# Shaping a minibinder against an Rrf2 family regulator

Our target is an Rrf2 family transcriptional regulator from a Rhodothermales bacterium, possibly just one domain of it.

Target sequence: MFSKTFQYGLKASVLLALRPEGEYVKVREMSEQLHIPKSVLAKTLQVLGSAGVIDTLRGPSGGCRWNTASDGLSLVDLAQILEGDFQFQGCLLGLTDCGPEDNCILPEFSPARLQSAMQAVSLRDVAEQCRGRSDYNQTKDS

Starting binder: SLMREVMRYWRRIQNGEMLTKNQLFDFAELIDEAKRKGYPKEIMDMLDDAFEVQFDIIMGPDSPYRKNQ

Backbone model:
Amino acid sequence: MFSKTFQYGLKASVLLALRPEGEYVKVREMSEQLHIPKSVLAKTLQVLGSAGVIDTLRGPSGGCRWNTASDGLSLVDLAQILEGDFQFQGCLLGLTDCGPEDNCILPEFSPARLQSAMQAVSLRDVAEQCRGRSDYNQTKDS
Amino acid sequence: SLMREVMRYWRRIQNGEMLTKNQLFDFAELIDEAKRKGYPKEIMDMLDDAFEVQFDIIMGPDSPYRKNQ
Repeated sequence: MFSKTFQYGLKASVLLALRPEGEYVKVREMSEQLHIPKSVLAKTLQVLGSAGVIDTLRGPSGGCRWNTASDGLSLVDLAQILEGDFQFQGCLLGLTDCGPEDNCILPEFSPARLQSAMQAVSLRDVAEQCRGRSDYNQTKDS
Repeated sequence: SLMREVMRYWRRIQNGEMLTKNQLFDFAELIDEAKRKGYPKEIMDMLDDAFEVQFDIIMGPDSPYRKNQ
């Protein structure tokens, strides 16, 4: 369902969103912390920067930082930014006869329901659920 | 060789050249390969530093935050 591109973009977004407001992070640090190859991460960050999800700054004090205007972006918004024309399509079970008038046997997992669920989840919500987890633990070097 | 290719990008950056976006991504792939091959930390730090300089510059021209203009 979700690509590696979406997974990496979400991971990068969460990492930056959990940093103190205004703090810039170098690509090297992000690559090391998230275990994402620099080449893939750079491409992902370029897409996020071009879409305004993150800010960049050149120079020794620069890098990438979270744009707080992006707190309200949904998971659907992020998927569309990273994947282009993103839409849930088809049936979770692969049934081909599910038209608008058909009774879905898994109504909680219909394409419309799944999209609504993702639309209701903000990037800030995801980030706060990740706070303190090992992948995002930025405590002092021990 | 990998060393020759990656050092060519490094030297271009030291000489003040700005890489294109695609060249930056190529450089990043070479850096990833160098890391996998276990290049010494001093070399990896040198390459990463050059990459950071170029990434910060190149991201600006393509950013919707064109206030860098």

However plausible they look, all the structures and binding effects here are computed predictions, and none has been measured.

## The binder's tail and helix 3

Our first mutant is Y65→K, in the loop that forms the binder's tail, where the tyrosine has no lasting contact with the target. The modelled interface stays about level, so the starting design remains our baseline. The lysine finds no steady partner either, which probably explains why trading a ring for a positive charge matters so little.

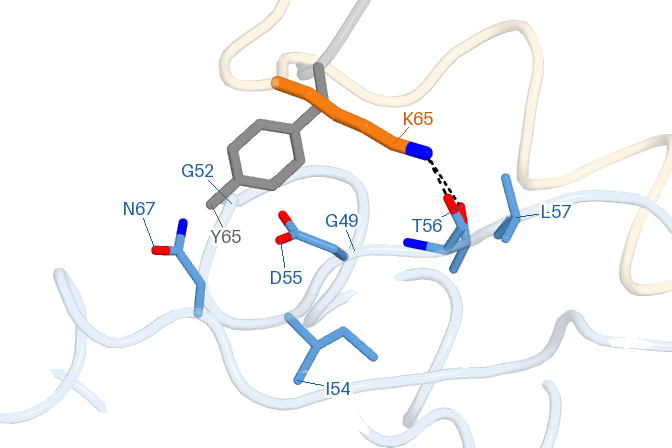
Binder Y65→K, with the old side chain gray, the new one orange, and target residues, including G49, D55 and T56, blue. Here and below, any dashes link polar atoms that lie close in one sampled model; the discussion ignores those that don't recur across predictions.

Now take D56→T, on binder helix 3. The aspartate forms a salt bridge with target K26 and rests against target L57 and R58. This mutant comes out ahead in the prediction and becomes the baseline. The threonine keeps only the contact with R58, so the contacts alone don't explain the gain. Perhaps a neutral side chain is easier to shield from water here than a carboxylate.

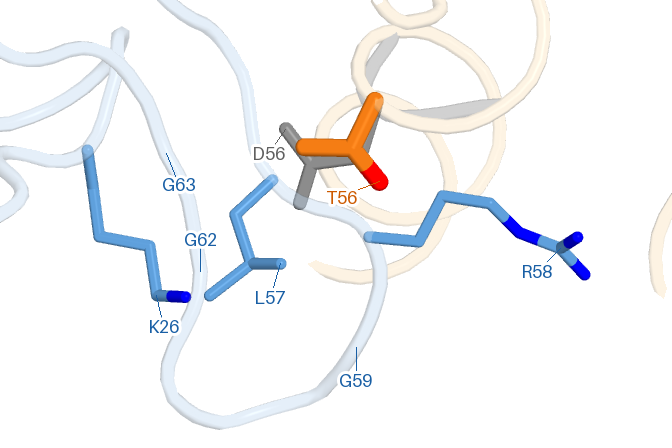
Binder D56→T among target K26, L57, R58 and G63.

On the same helix, F51→W enlarges a ring that lies against target V27 and K38. The prediction hardly moves, and we keep the phenylalanine. Tryptophan holds both contacts and also reaches target A42. There seems to be room for a larger aromatic group, but little reward for it.

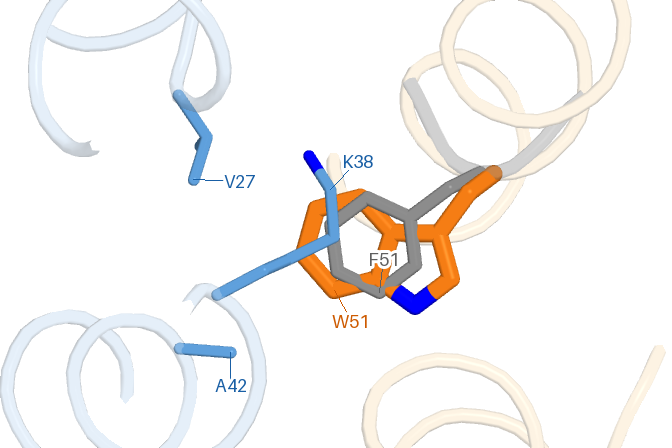
Binder F51→W beside target V27, K38 and A42.

## Helices 2 and 3 and the rim around them

Let's cross to binder helix 2 for a pair of swaps, F25→D and D32→Y. Binder F25 covers target A42, K43 and Q46. Binder D32 sits against target P37 and K38, hydrogen-bonding to the backbone of K38 and S39 and to the S39 side chain. The modelled interface deteriorates sharply, and the binder can no longer be placed reliably. Losing either the ring or the hydrogen bonds could be responsible, and this mutant can't separate them.

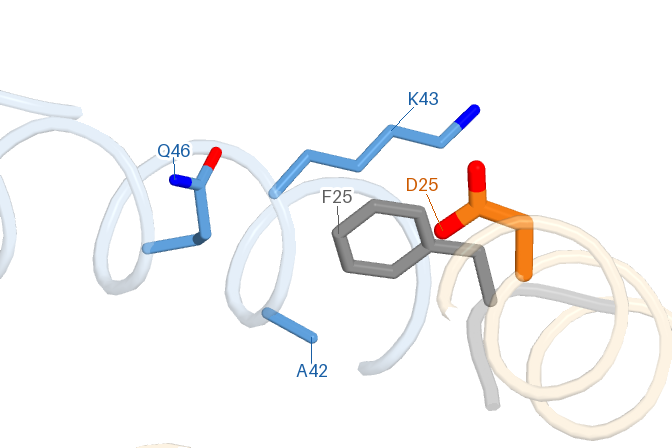
Binder F25→D, overlaid on the baseline pose, with target A42, K43 and Q46.

Back in the tail, R66→S shortens an arginine that only grazes target T56. The mutant comes out even in the prediction, and the baseline stands. The serine brushes target S50 instead, so we have apparently exchanged one marginal contact for another.

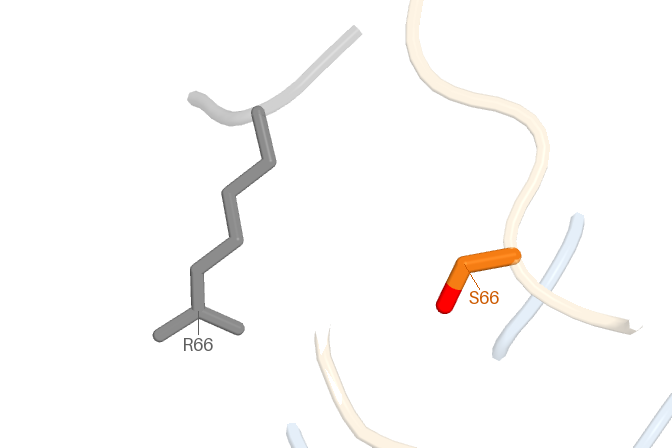
Binder R66→S, with the old binder laid onto the new pose and no target residue near enough to draw.

Next come F51→Q and E52→M together. Binder F51, you'll recall, meets target V27 and K38. Its neighbour E52 leans on target K26 and V27 and hydrogen-bonds to the backbone of V27 and R28. This pair comes out far behind in the prediction, with no dependable bound arrangement. Glutamine lacks the broad nonpolar face of a ring, and methionine cannot replace a carboxylate's hydrogen bonds, so both are suspects.

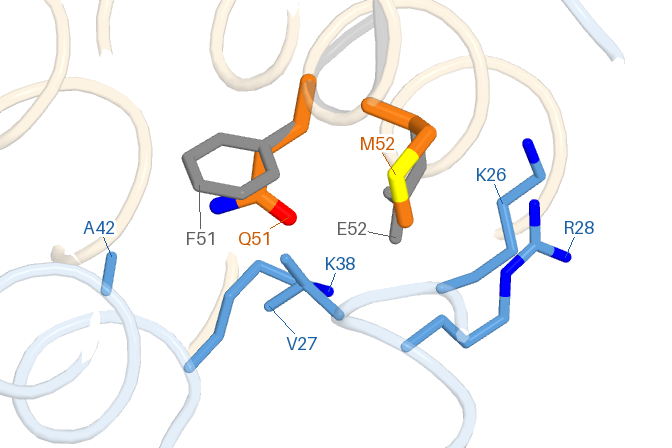
Binder F51→Q and E52→M, overlaid on the baseline pose, with target K26, V27, R28, K38 and A42.

What about E52→A with T56→I? Binder E52 makes those backbone hydrogen bonds to target V27 and R28, while binder T56 touches target R58. The modelled interface deteriorates severely, leaving the binder's position uncertain. Alanine's side chain cannot hydrogen-bond, which is a plausible cause, though we can't rule out the bulkier isoleucine.

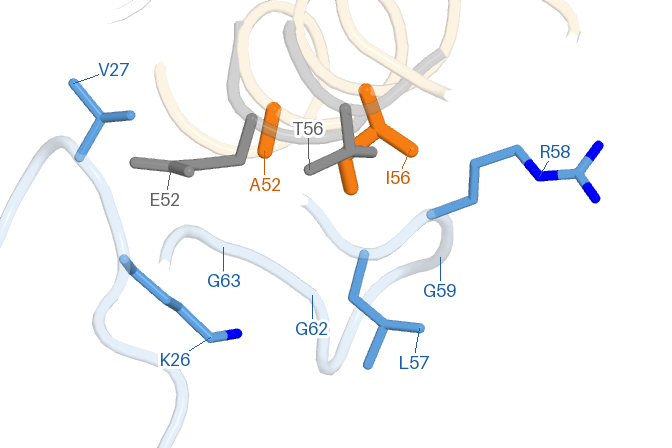
Binder E52→A and T56→I near target K26, V27, L57 and R58.

Here is F51→Q alone, replacing the ring beside target V27 and K38 with an amide. It falls far behind in the prediction, and no trustworthy pose emerges. So this swap is enough to do the damage without E52→M. Since tryptophan is tolerated, the likely requirement is a large nonpolar surface to cover the valine and the hydrocarbon stem of the lysine.

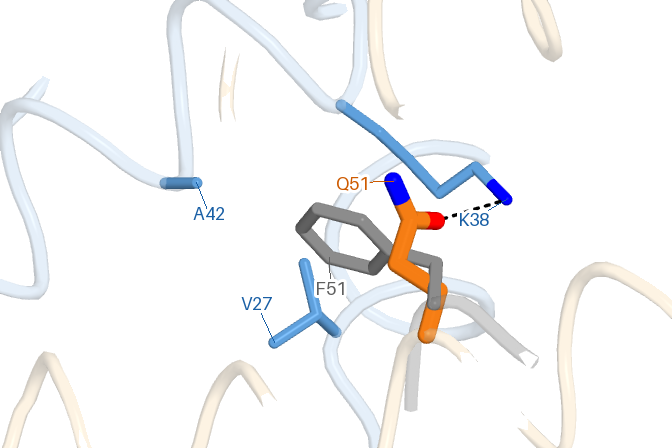
Binder F51→Q facing target V27, K38 and A42.

With R66→Q we return to the binder arginine that skims target T56. The modelled interface is essentially unchanged, and arginine stays. The glutamine has no regular partner, and elsewhere binder K21 loses its contact with target Q46. Neither of the lost contacts appears to carry much weight.

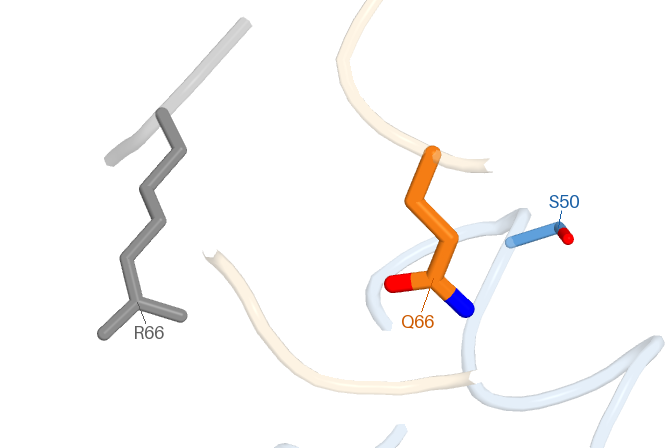
Binder R66→Q near target S50, with the old binder laid onto the new pose.

The swap K21→P changes that same helix 2 lysine, which in the baseline rests on target Q46. The result is roughly a tie in the prediction, so we leave it aside. Proline makes only glancing contact with Q46. It often disrupts helices, but this position is near the start of one, where its ring is usually easier to accommodate.

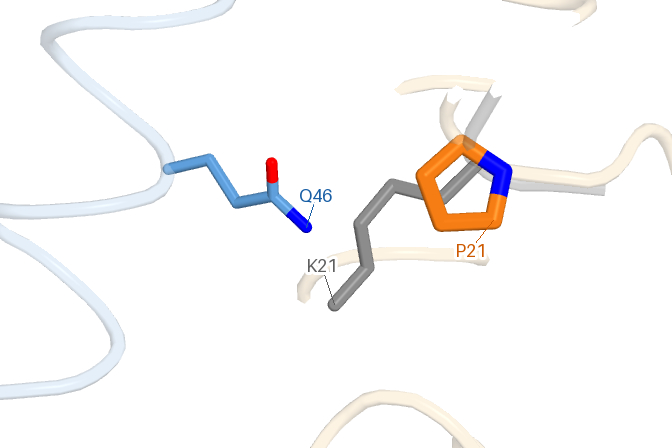
Binder K21→P next to target Q46.

Now consider F25→R with D32→Y. These replace the binder's ring over target A42, K43 and Q46, and its aspartate bonded to target K38 and S39. The mutant comes out a long way behind in the prediction, without a credible docking position. Both charges at binder position 25 have now fared badly, but always alongside D32→Y, so we can't say what either does alone.

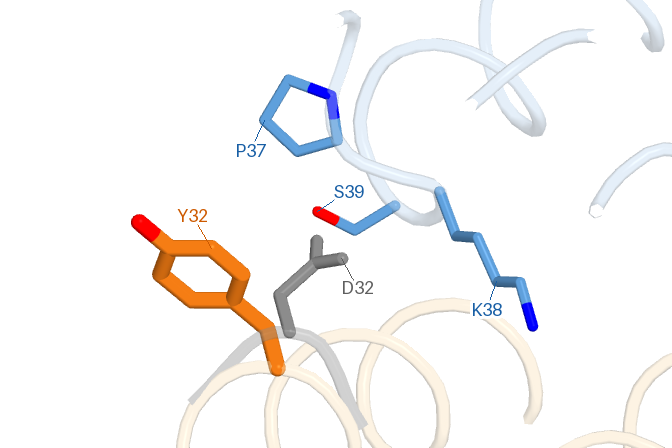
Binder D32→Y with target P37, K38 and S39.

## Around the target's V27, R28 and E32

Our next mutant combines E52→D and I57→T. Binder E52 contacts target K26 and V27 and bonds to the backbone of V27 and R28, while binder I57 lies against target R58. The modelled interface improves, and both swaps join D56→T in the baseline.

The shorter aspartate keeps the K26 contact and the backbone bonds, and adds a salt bridge to target R28. The new threonine only skims R58. Elsewhere, binder F51 reaches target A42, binder T56 shifts from target R58 to G63, and binder D48 comes close to the like charge of target E32. The salt bridge may drive the gain, but neither swap is tested alone.

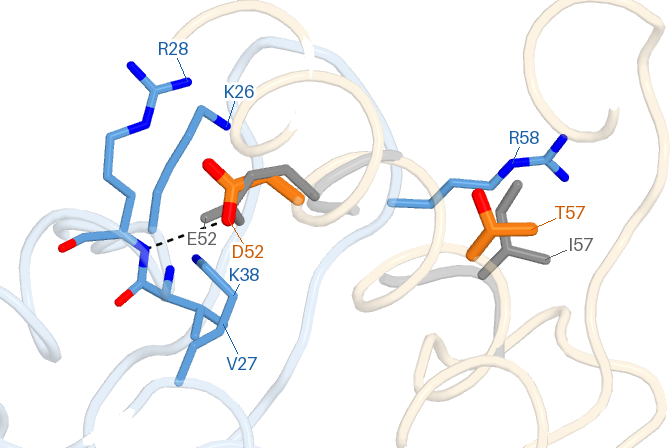
Binder E52→D and I57→T with target K26, V27, R28, K38 and R58.

On helix 2, K35→G removes a side chain that only brushes target E32. This one comes out behind in the prediction, and we keep the lysine. Glycine has no stable contact, binder F51 loses target A42, and binder D52 loses its bond to the target V27 backbone. Binder D48 also moves away from target E32, evidently without compensating. Glycine may loosen the helix, which would let a peripheral swap disturb contacts some distance away.

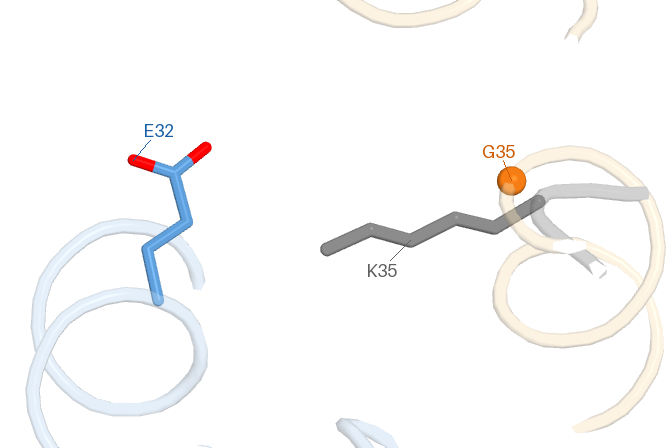
Binder K35→G opposite target E32.

Then we have F55→W, on helix 3, where the phenylalanine nestles among target V27, A42, L45 and C64. The modelled interface deteriorates greatly. Tryptophan keeps those neighbours and adds target T56, and binder T56 regains target R58. But binder D52 loses its backbone bonds to target V27 and R28, and binder F25 loses target Q46. The larger ring probably wedges the binder out of alignment, so a swap tolerated at position 51 is costly at 55.

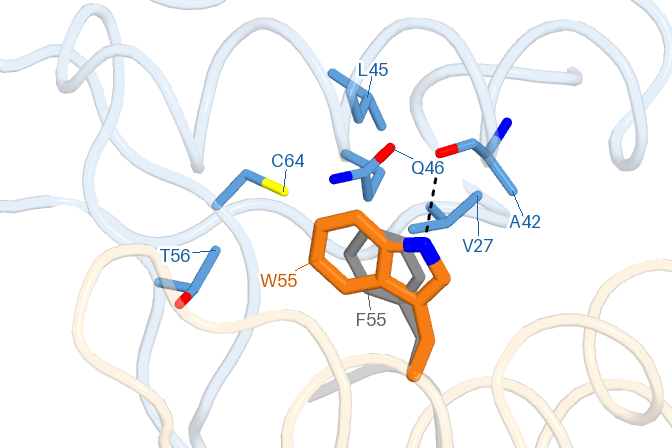
Binder F55→W among target V27, A42, L45, Q46, T56 and C64.

## The target's strand at D55 and T56

Just beyond helix 3, P61→N changes a binder loop residue that lightly touches target T56. The mutant comes out far ahead in the prediction, and we carry it forward as the baseline.

The asparagine sits against target D55 and hydrogen-bonds to it. It also bonds to the backbone of target T56 through both its side chain and its own backbone, while binder T56 settles against target T56. Proline has no backbone NH and restricts the shape of a loop. Asparagine supplies that NH, more freedom and a polar side chain, which likely lets the loop pair with the target's strand.

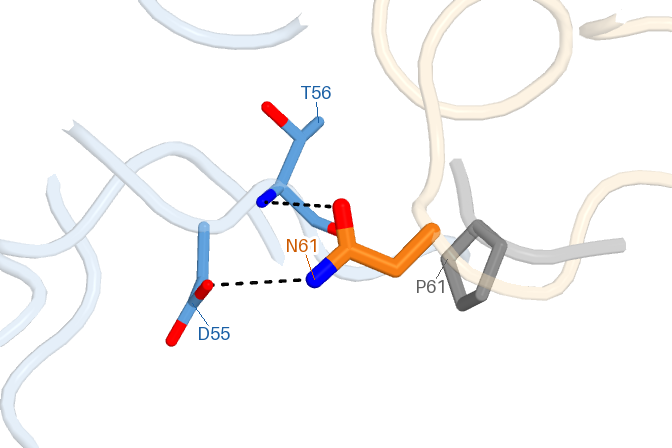
Binder P61→N alongside target D55 and T56.

## Around the target's K38 and S39

Back on helix 2, A28→M lengthens a small side chain tucked against target K38 and S39. The modelled interface deteriorates drastically, and no convincing pose remains. The two helices probably approach so closely here that a methyl group fits and a methionine does not.

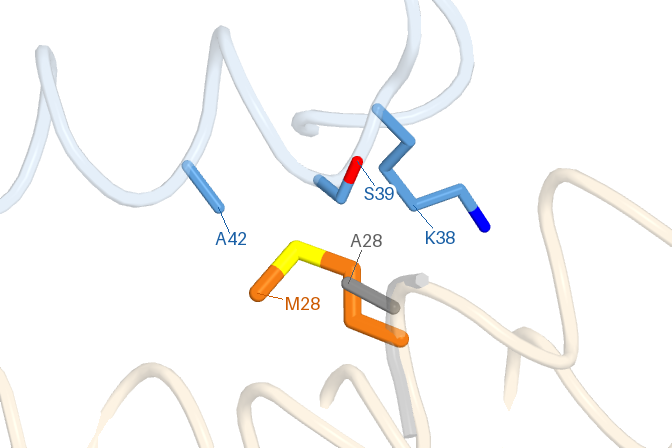
Binder A28→M against target K38, S39 and A42.

One turn along, D32→F replaces the aspartate that touches target P37 and hydrogen-bonds to target K38 and S39. In the prediction it lands far behind, with no settled placement. This time binder position 32 changes alone, and the result agrees with both tyrosine-containing mutants. Aspartate likely caps the exposed backbone NH groups at the start of the target helix, a job for which these bulky rings are poorly suited.

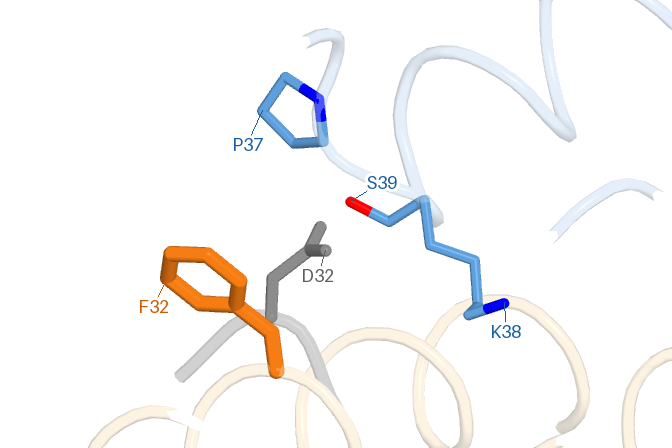
Binder D32→F beside target P37, K38 and S39.

Now pair F51→E with T56→V. In this baseline, binder F51 contacts target V27, K38 and A42, and binder T56 contacts target T56 and G63. The modelled interface deteriorates steeply, and the pose is too uncertain to read contacts from. Glutamate might seem a natural partner for K38, but the glutamine mutant suggests that losing the ring is the problem. The valine's share remains unknown.

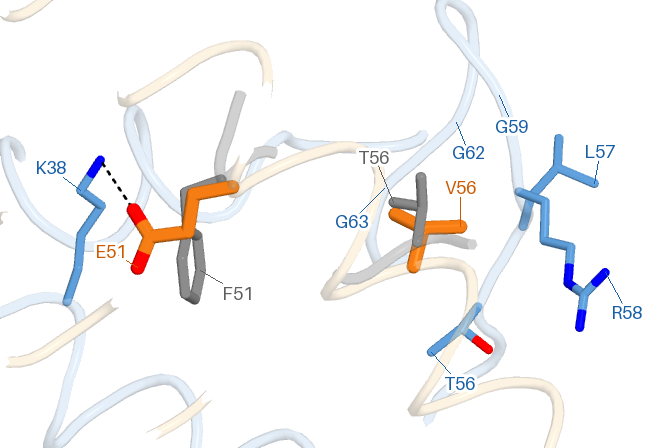
Binder F51→E and T56→V with target K38, T56, L57, R58 and G63.

## The whole interface

The best design carries E52→D, D56→T, I57→T and P61→N. It comes out far ahead of the starting binder in the prediction, and its interface is modelled with confidence.

Final binder: SLMREVMRYWRRIQNGEMLTKNQLFDFAELIDEAKRKGYPKEIMDMLDDAFDVQFTTIMGNDSPYRKNQ

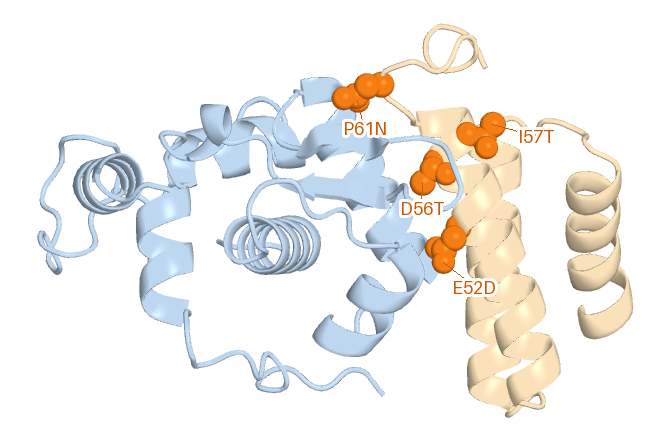
The final complex, with the target pale blue, the binder pale orange, and the side chains that differ from the start as orange spheres.

So what does this target want? First, the predictions favor small acidic side chains that meet its exposed backbone: binder D32 at target K38 and S39, and binder D52 at target V27 and R28. Other acids complement its positive charges, with binder E29 facing target K43, binder D48 facing target R28 and K38, and binder D49 also facing R28.

Second, they favor a nonpolar centre of the proper size. Binder position 51 accepts phenylalanine or tryptophan, position 55 prefers phenylalanine, and position 28 appears to need something as small as alanine. Binder F25 covers target A42, K43 and Q46, though it is never changed alone.

Third, they favor asparagine at binder position 61, bonded to the target strand at D55 and T56, and threonine over aspartate at binder position 56. Binder positions 21, 65 and 66 are indifferent to the swaps tried.

What the predictions tell us to avoid on the binder is an aromatic ring at 32, a long side chain at 28, a polar replacement for the ring at 51, tryptophan at 55, and glycine in the helix at 35.